# Fitting a minibinder to an EthD family reductase

The site on this target, an EthD family reductase from Actinomycetota, posed a mixed chemical problem. Nonpolar side chains from its strands and a helix formed a patch bordered by charged residues and exposed backbone. A binder covering such a surface displaces water from polar groups too, and these generally need new partners.

Target sequence: MIRVFVLYPEPPDQERYEQHVELSRREVPHATIRHGRIFGSPQGEPDFAYYFEYEFPDRDAFRASEGGLSKAAEDANAMGIDFRVFFASVQ

Starting minibinder, 66 residues: NFKGVRVRVTVRVEGREHSLIVPLDDSGEARRIVERELSEYSSERIIIAYWEVLMQMNRIRRALAQ

The predicted pose of the binder on its target:
């Protein structure tokens, strides 16, 4: 199982973000998408305000999603807010 | 507005550094450059590198807009 985590340090514009969610579901249909607001951290104010996660059942699904992930990445970039991204295997 | 502006970004893939010149205003061309210049790598590595390129492009645009 492969996960892609995108962390946004500031809250996005809600309307634009909803468009991003819709585009991501449409372009990356093989992923389970989870996203939400980060509301707390034991270190005080969280360094990130929002997370956006793609979960792929296996490497084949991840590889097959190259085109859709690229479009989702382009749209994340077009939102114009900073982000951090991490690619992980689930043990 | 970053029409015609190109920047150098550096990405590391499998322990090797790659320097790419990409347009700040055209993510589609940036993707094609990444795919061409990193064509020796698996599609997984190319996807990861492209996300890094986009992240660097966004940071440069934000810095220039301030």
């Amino acid at each position: 199982m492969i996960r892609v985590f995108v962390l946004y340090p500031e809250p996005p514009d809600q309307e634009r973000y909803e468009q991003h969610v819709e585009l991501s579901r449409r372009e990356v249909p093989h992923a389970t998408i989870r996203h939400g607001r980060i509301f707390g951290s034991p270190q005080g104010e969280p360094d990130f305000a929002y997370y956006f996660e793609y979960e792929f059942p296996d490497r084949d699904a991840f590889r097959a999603s190259e085109g859709g992930l690229s479009k989702a990445a382009e749209d994340a970039n077009a939102m114009g807010i900073d982000f951090r991204v991490f690619f992980a295997s689930v043990q | 507005n970053f029409k015609g502006v190109r920047v150098r970004v550096t990405v590391r893939v499998e322990g090797r550094e790659h320097s790419l010149i990409v347009p700040l205003d055209d993510s589609g061309e940036a993707r094609r450059i990444v795919e061409r210049e990193l064509s020796e790598y698996s599609s997984e590595r190319i996807i990861i590198a492209y996300w890094e390129v986009l992240m660097q492009m966004n940071r440069i645009r934000r810095a220039l807009a301030q």

All structures and binding outcomes here were computed, and none was measured experimentally.

The binder's second helix supplied most of the starting interface, while its first helix lay near target Glu66 and Glu74. Each mutant was made from the reference, the best binder design up to that point, and compared with it.

## Asn58Leu

Asn58, on the binder's second helix, hydrogen-bonded to the backbone of target Ile81. Replacing it with leucine reduced predicted binding, and the mutant could not be placed reliably on the target. Leucine is similar in size but lacks the amide, so it probably left a backbone group without a partner.

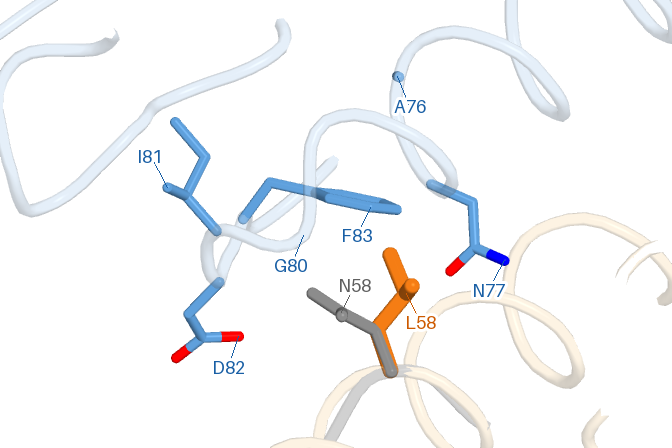
Asn58Leu overlaid on the reference pose near target Asn77, Gly80 and Ile81, with the old side chain gray, the new one orange and target residues blue. Here and below, any dashes link polar atoms that lie close in one sampled model; the text goes by what most predictions agree on, which may be fewer bonds.

## Arg31Gln

On the first helix, glutamine replaced Arg31, which formed a salt bridge with target Glu74. The mutant was expected to be a weaker binder. Its position on the target was uncertain, but losing a positive charge opposite an acidic surface was a plausible cause.

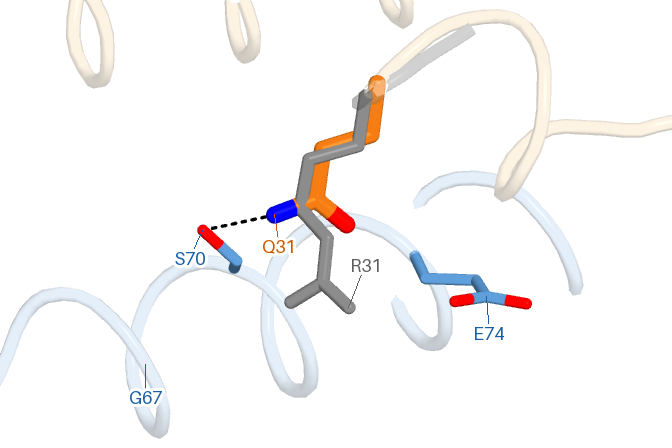
Arg31Gln beside target Gly67, Ser70 and Glu74.

## Asn58Ile

Isoleucine took the place of binder Asn58, the partner of the target's Ile81 backbone. Predicted binding was reduced, and no dependable complex emerged. Two differently shaped nonpolar residues had now fared alike, which pointed to the missing hydrogen bond.

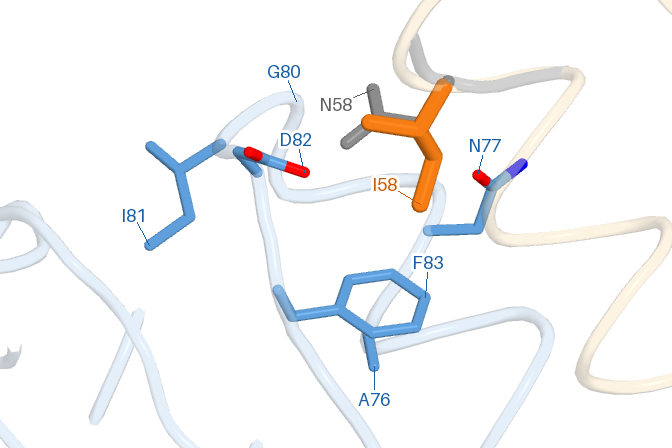
Asn58Ile superimposed on the reference pose, with target Asn77, Gly80 and Ile81.

## Arg31Tyr

This substitution exchanged binder Arg31, paired with target Glu74, for tyrosine. It reduced predicted binding and left the binding geometry unresolved. Like glutamine, tyrosine can form hydrogen bonds but is neutral, suggesting that polarity alone could not stand in for charge.

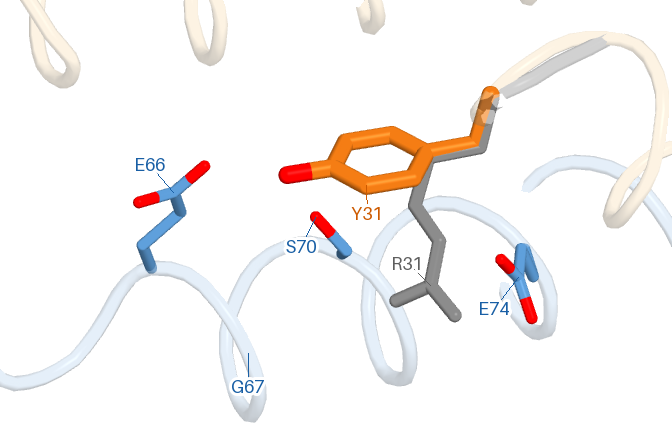
Arg31Tyr laid onto the reference pose near target Glu66, Ser70 and Glu74.

## Glu44Tyr

Early in the second helix, binder Glu44 made a salt bridge with target Arg59 and rested against Phe62 and Arg63. With tyrosine there, predicted binding was essentially unchanged, and the substitution was not kept. The ring touched only target Phe62. Either the salt bridge contributed little, as is common for exposed ones, or aromatic packing made up for it.

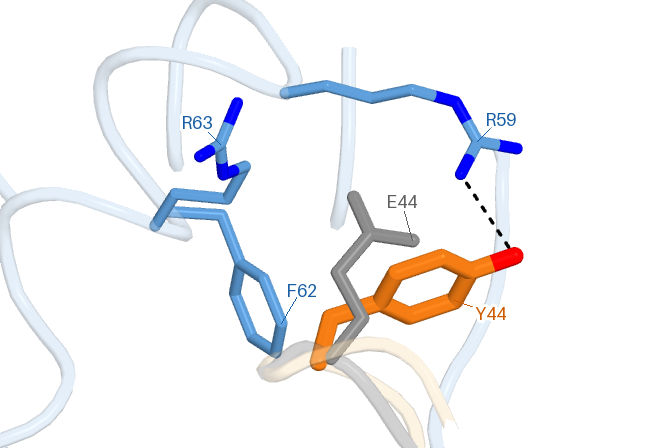
Glu44Tyr with target Arg59, Phe62 and Arg63.

## Glu44Asn and Arg62His

Two charged residues on the second helix changed together. Glu44, paired with target Arg59, became asparagine. Arg62, which reached target Glu10 and the Gly80 backbone, became histidine. The result was expected to be a weaker binder, so the starting design remained the reference. No trustworthy pose was found. The shorter, largely neutral side chains may have forfeited both salt bridges, though their effects could not be separated.

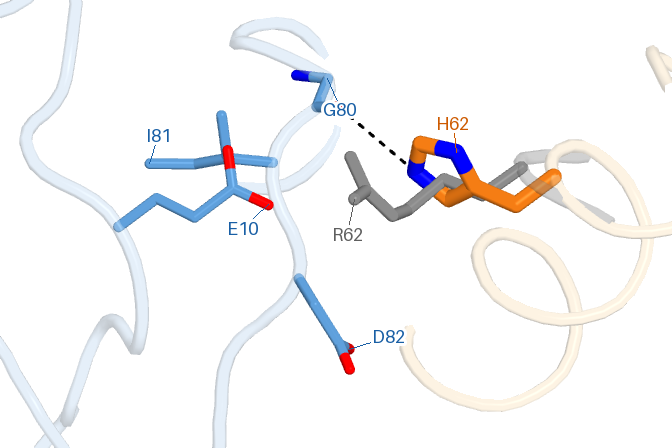
Arg62His near target Glu10, Gly80, Ile81 and Asp82.

## Ser27Val and Met55Arg

Valine replaced Ser27, which touched target Glu74 from the first helix, and arginine replaced Met55, which lay against target Phe83 and Arg84 from the second. Predicted binding improved, and this mutant became the reference.

Both new residues kept those neighbors, although binder Arg55 brought a like charge near target Arg84. Elsewhere, binder Ser43 gained a hydrogen bond to target Glu66, binder Glu35 no longer sat near that acid, and binder Ile47 shifted toward target Leu69 and Ser70. A small reseating may have produced the gain, but neither substitution could be credited alone.

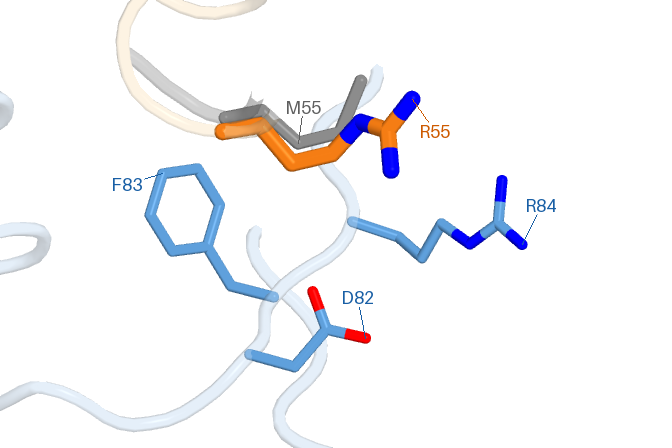
Met55Arg alongside target Asp82, Phe83 and Arg84.

## Asn58Tyr and Arg61Gln

Binder Asn58, touching target Gly80 and bonded to the Ile81 backbone, became tyrosine. Binder Arg61, hydrogen-bonded to target Asn77, became glutamine. Predicted binding was greatly reduced.

The tyrosine packed along the target loop and bonded to its backbone at Gly80 and Asp82, but the glutamine found no lasting partner, and binder Arg62 lost its hold on that loop. The bulky ring may have gained its contacts at a neighbor's expense.

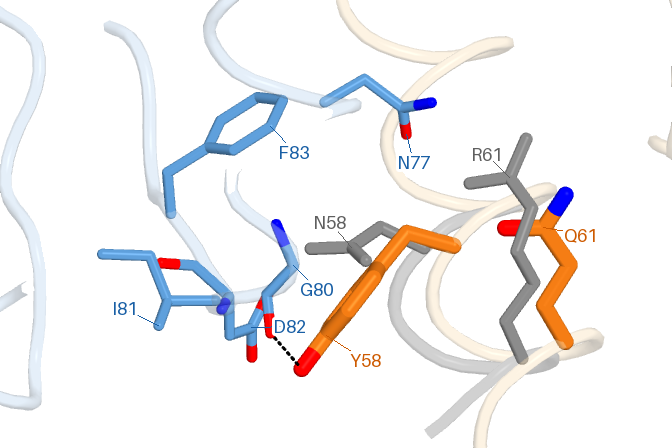
Asn58Tyr and Arg61Gln with target Asn77, Gly80, Ile81 and Asp82.

## Ser43Tyr, Arg55Tyr and Arg59Ala

Tyrosines replaced binder Ser43, bonded to target Glu66, and binder Arg55, which met target Phe83 and Arg84. Alanine replaced the binder's Arg59, by then salt-bridged to target Asp82. This mutant was expected to be a much weaker binder, and it had no reliable placement. Crowding by the rings or loss of the salt bridge could have been responsible.

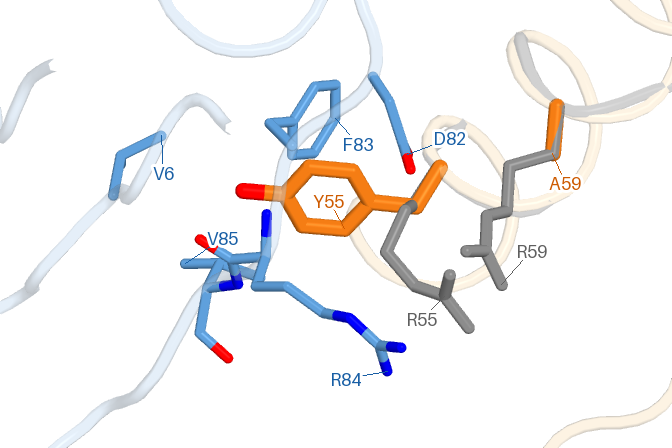
Arg55Tyr and Arg59Ala overlaid on the reference pose by target Asp82, Phe83 and Arg84.

## Ser43Val, Glu44Phe and Tyr50Gln

On the second helix, Ser43 bonded to target Glu66, Glu44 paired with target Arg59 and Arg63, and Tyr50 lay over target Ser70 while bonding to Glu74. Changing them to valine, phenylalanine and glutamine sharply reduced predicted binding. The complex was too uncertain to interpret. Since position 44 had tolerated an aromatic ring, suspicion fell more on the other substitutions or on the combination.

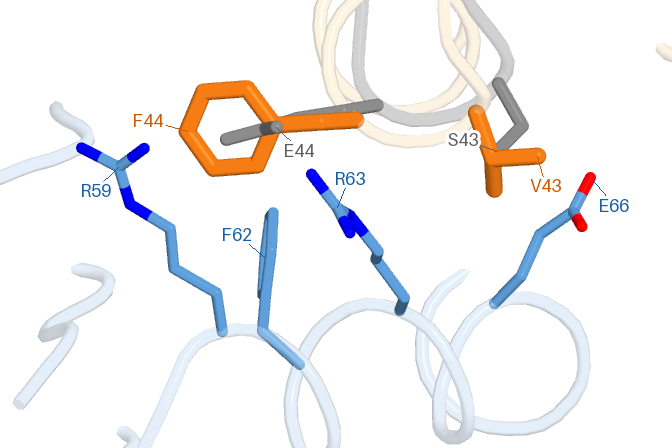
Glu44Phe and Ser43Val facing target Arg59, Phe62, Arg63 and Glu66.

## Arg61Val

Valine was substituted for Arg61, which hydrogen-bonded to target Asn77 from late in the second helix. Predicted binding stayed about the same, and the reference was retained. Valine made no persistent target contact, so that bond appeared dispensable. This also made Asn58Tyr the likelier cause of the earlier loss with Arg61Gln.

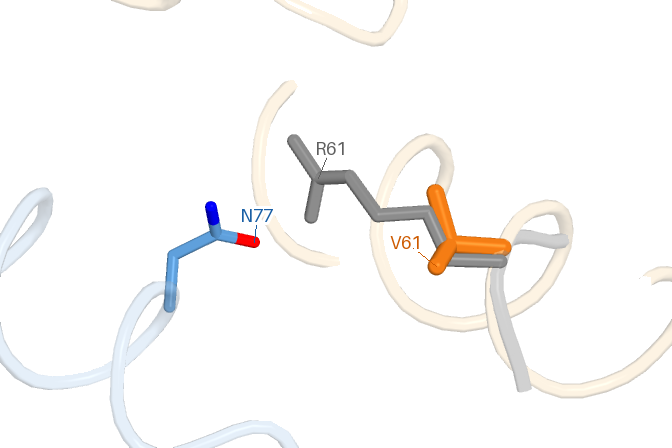
Arg61Val next to target Asn77.

## Val27Asn, Ser43Asn and Arg62Lys

Asparagines replaced binder Val27 and Ser43, which contacted target Glu74 and Glu66, respectively. Lysine replaced binder Arg62, which engaged target Glu10 and the loop from Gly80 to Asp82. A large reduction in predicted binding followed, with no well-defined complex. Lysine keeps the charge but lacks arginine's broad hydrogen-bonding group, which may have mattered, although either asparagine could also have contributed.

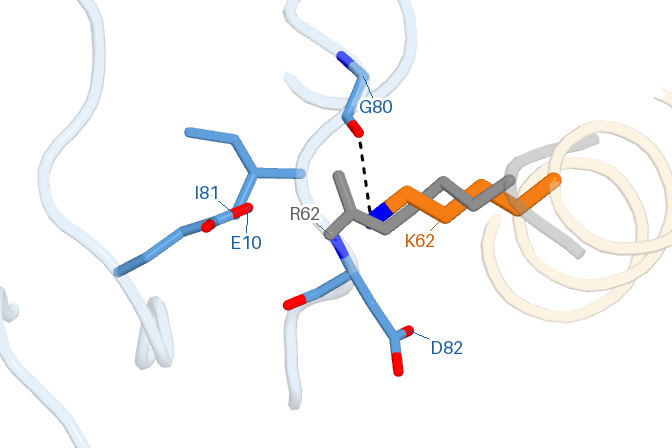
Arg62Lys with target Glu10, Gly80, Ile81 and Asp82.

## Arg31Lys

Binder Arg31, still salt-bridged to target Glu74, was changed to lysine. The mutant was expected to be a stronger binder and became the reference. Lysine paired with target Glu66 instead and rested against Ser70, while binder Ser43 lost its hydrogen bond. Unlike glutamine and tyrosine, lysine preserved the positive charge, and it may have placed that charge better in this design.

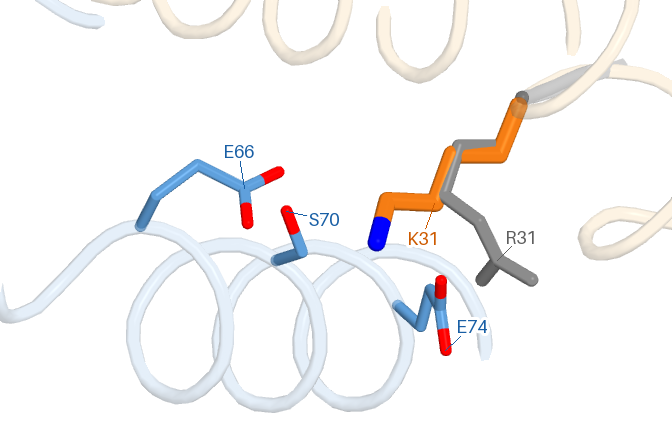
Arg31Lys among target Glu66, Ser70 and Glu74.

## Tyr50Phe and Trp51Phe

Two central residues of the second helix became phenylalanine. Tyr50 had hydrogen-bonded to target Glu74, and Trp51 had covered the nonpolar patch of target Val6, Ala73, Phe83, Val85 and Phe87. Predicted binding was greatly reduced, and the binder's placement became unreliable. Losing the hydroxyl, shrinking the ring over the patch, or both could explain it.

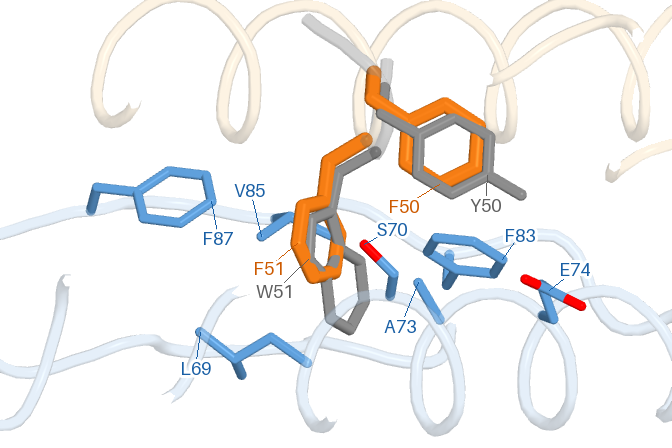
Trp51Phe and Tyr50Phe near target Ala73, Glu74, Phe83, Val85 and Phe87.

## Arg55Gln

Glutamine replaced binder Arg55, which touched target Phe83 and sat near the positive Arg84. This reduced predicted binding. Glutamine contacted both residues without the charge conflict, while binder Lys31 lost its contacts with target Glu66 and Ser70. The local contacts did not explain the result.

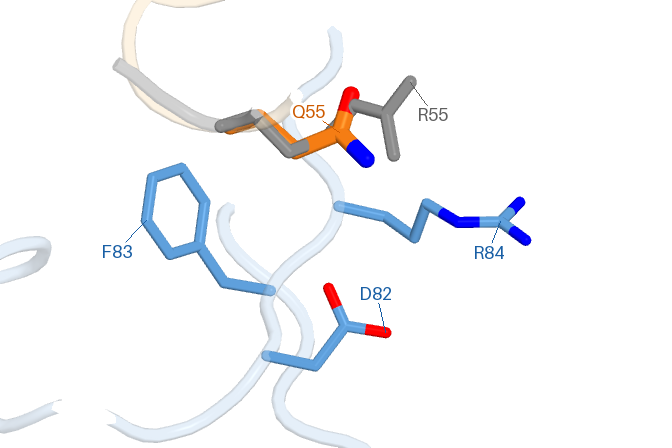
Arg55Gln beside target Asp82, Phe83 and Arg84.

## Ile47Leu, Trp51Ile and Arg55Ala

Binder Ile47, against target Phe62 and Leu69, became leucine. Binder Trp51, over the nonpolar patch, became isoleucine, and binder Arg55, beside target Phe83 and Arg84, became alanine. Together they improved predicted binding, and all were carried forward.

Leucine met target Glu66, Leu69 and Ser70, isoleucine reached only Ala73 and Val85, and alanine still touched Phe83. Binder Lys31 switched to target Glu74 and bonded to Ser70, and binder Ser43 regained target Glu66. Better helix packing and less charge repulsion may have outweighed the reduced coverage of the patch, but the individual contributions were unresolved.

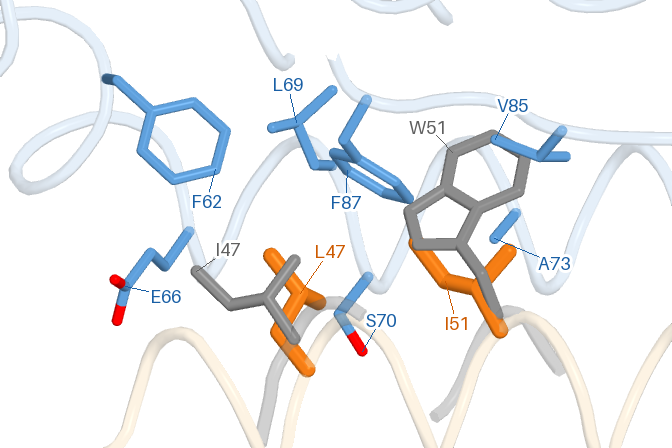
Trp51Ile and Ile47Leu with target Glu66, Leu69, Ser70, Ala73 and Val85.

## Lys31Arg

Binder Lys31, now bonded to target Ser70 and paired with Glu74, was returned to arginine. Predicted binding was effectively unchanged, so lysine stayed. Arginine kept the salt bridge without the serine bond. Positive charge seemed to be the consistent preference, whereas lysine's advantage depended on its surroundings.

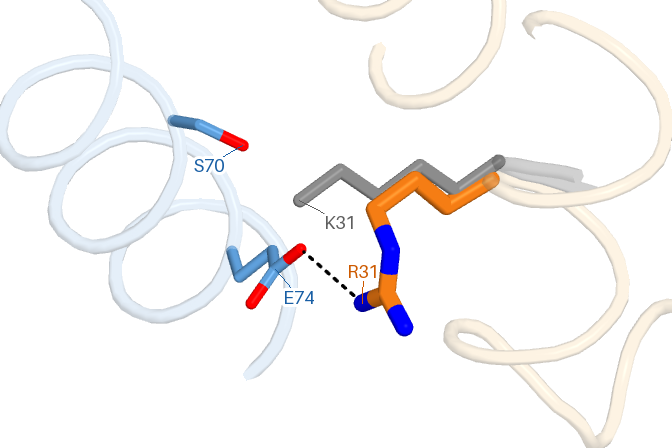
Lys31Arg opposite target Ser70 and Glu74.

## Ile51Trp

Tryptophan replaced binder Ile51, which touched target Ala73 and Val85. Predicted binding improved, making this mutant the reference. The ring kept both contacts and extended to target Val6, Leu69, Ala72, Phe83 and Phe87, while binder Asn58 gained a bond to the target's Asn77 backbone. Fuller burial of the patch was the likely reason, suggesting that the earlier triple mutant had advanced despite Trp51Ile.

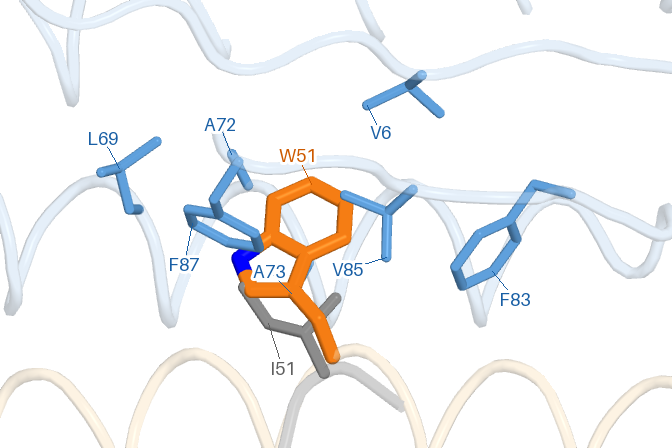
Ile51Trp amid target Val6, Leu69, Ala72, Ala73, Phe83, Val85 and Phe87.

## Ser27Val, Arg31Lys, Ile47Leu and Met55Ala in combination

That last reference was the best design overall. With these four net substitutions, it was expected to be a much stronger binder than the start.

Final sequence: NFKGVRVRVTVRVEGREHSLIVPLDDVGEAKRIVERELSEYSSERILIAYWEVLAQMNRIRRALAQ

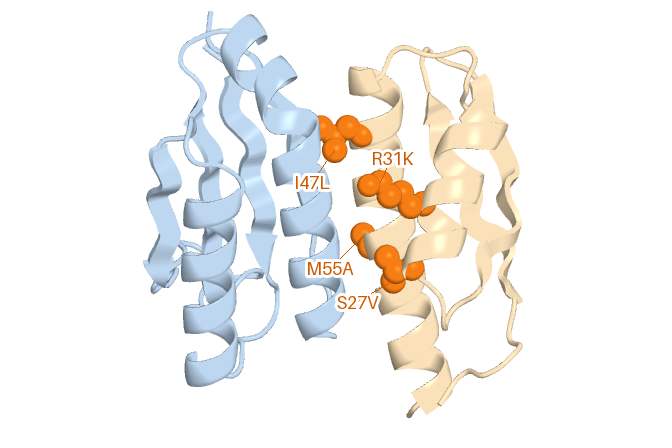
The whole final complex, with the target pale blue, the binder pale orange and side chains that differ from the start as orange spheres.

The predictions favored a large aromatic side chain, tryptophan, at binder position 51 over the nonpolar patch. They also favored a positive charge at position 31, facing target Glu66 and Glu74, and asparagine's small amide at position 58, bonded to the target backbone. Support for binder Val27, Ser43, Leu47, Tyr50, Ala55, Arg59 and Arg62 was less direct, because it came from combined substitutions. Binder positions 44 and 61 were more permissive, accepting tyrosine and valine, respectively.

The predictions disfavored neutral residues at binder position 31, nonpolar or bulky ones at 58, glutamine in place of arginine at 55, and phenylalanine at both 50 and 51. Mutants that replaced several hydrogen-bonding or salt-bridging residues at once also fared poorly. The favored binder covered the nonpolar patch fully while keeping partners for the polar groups around it.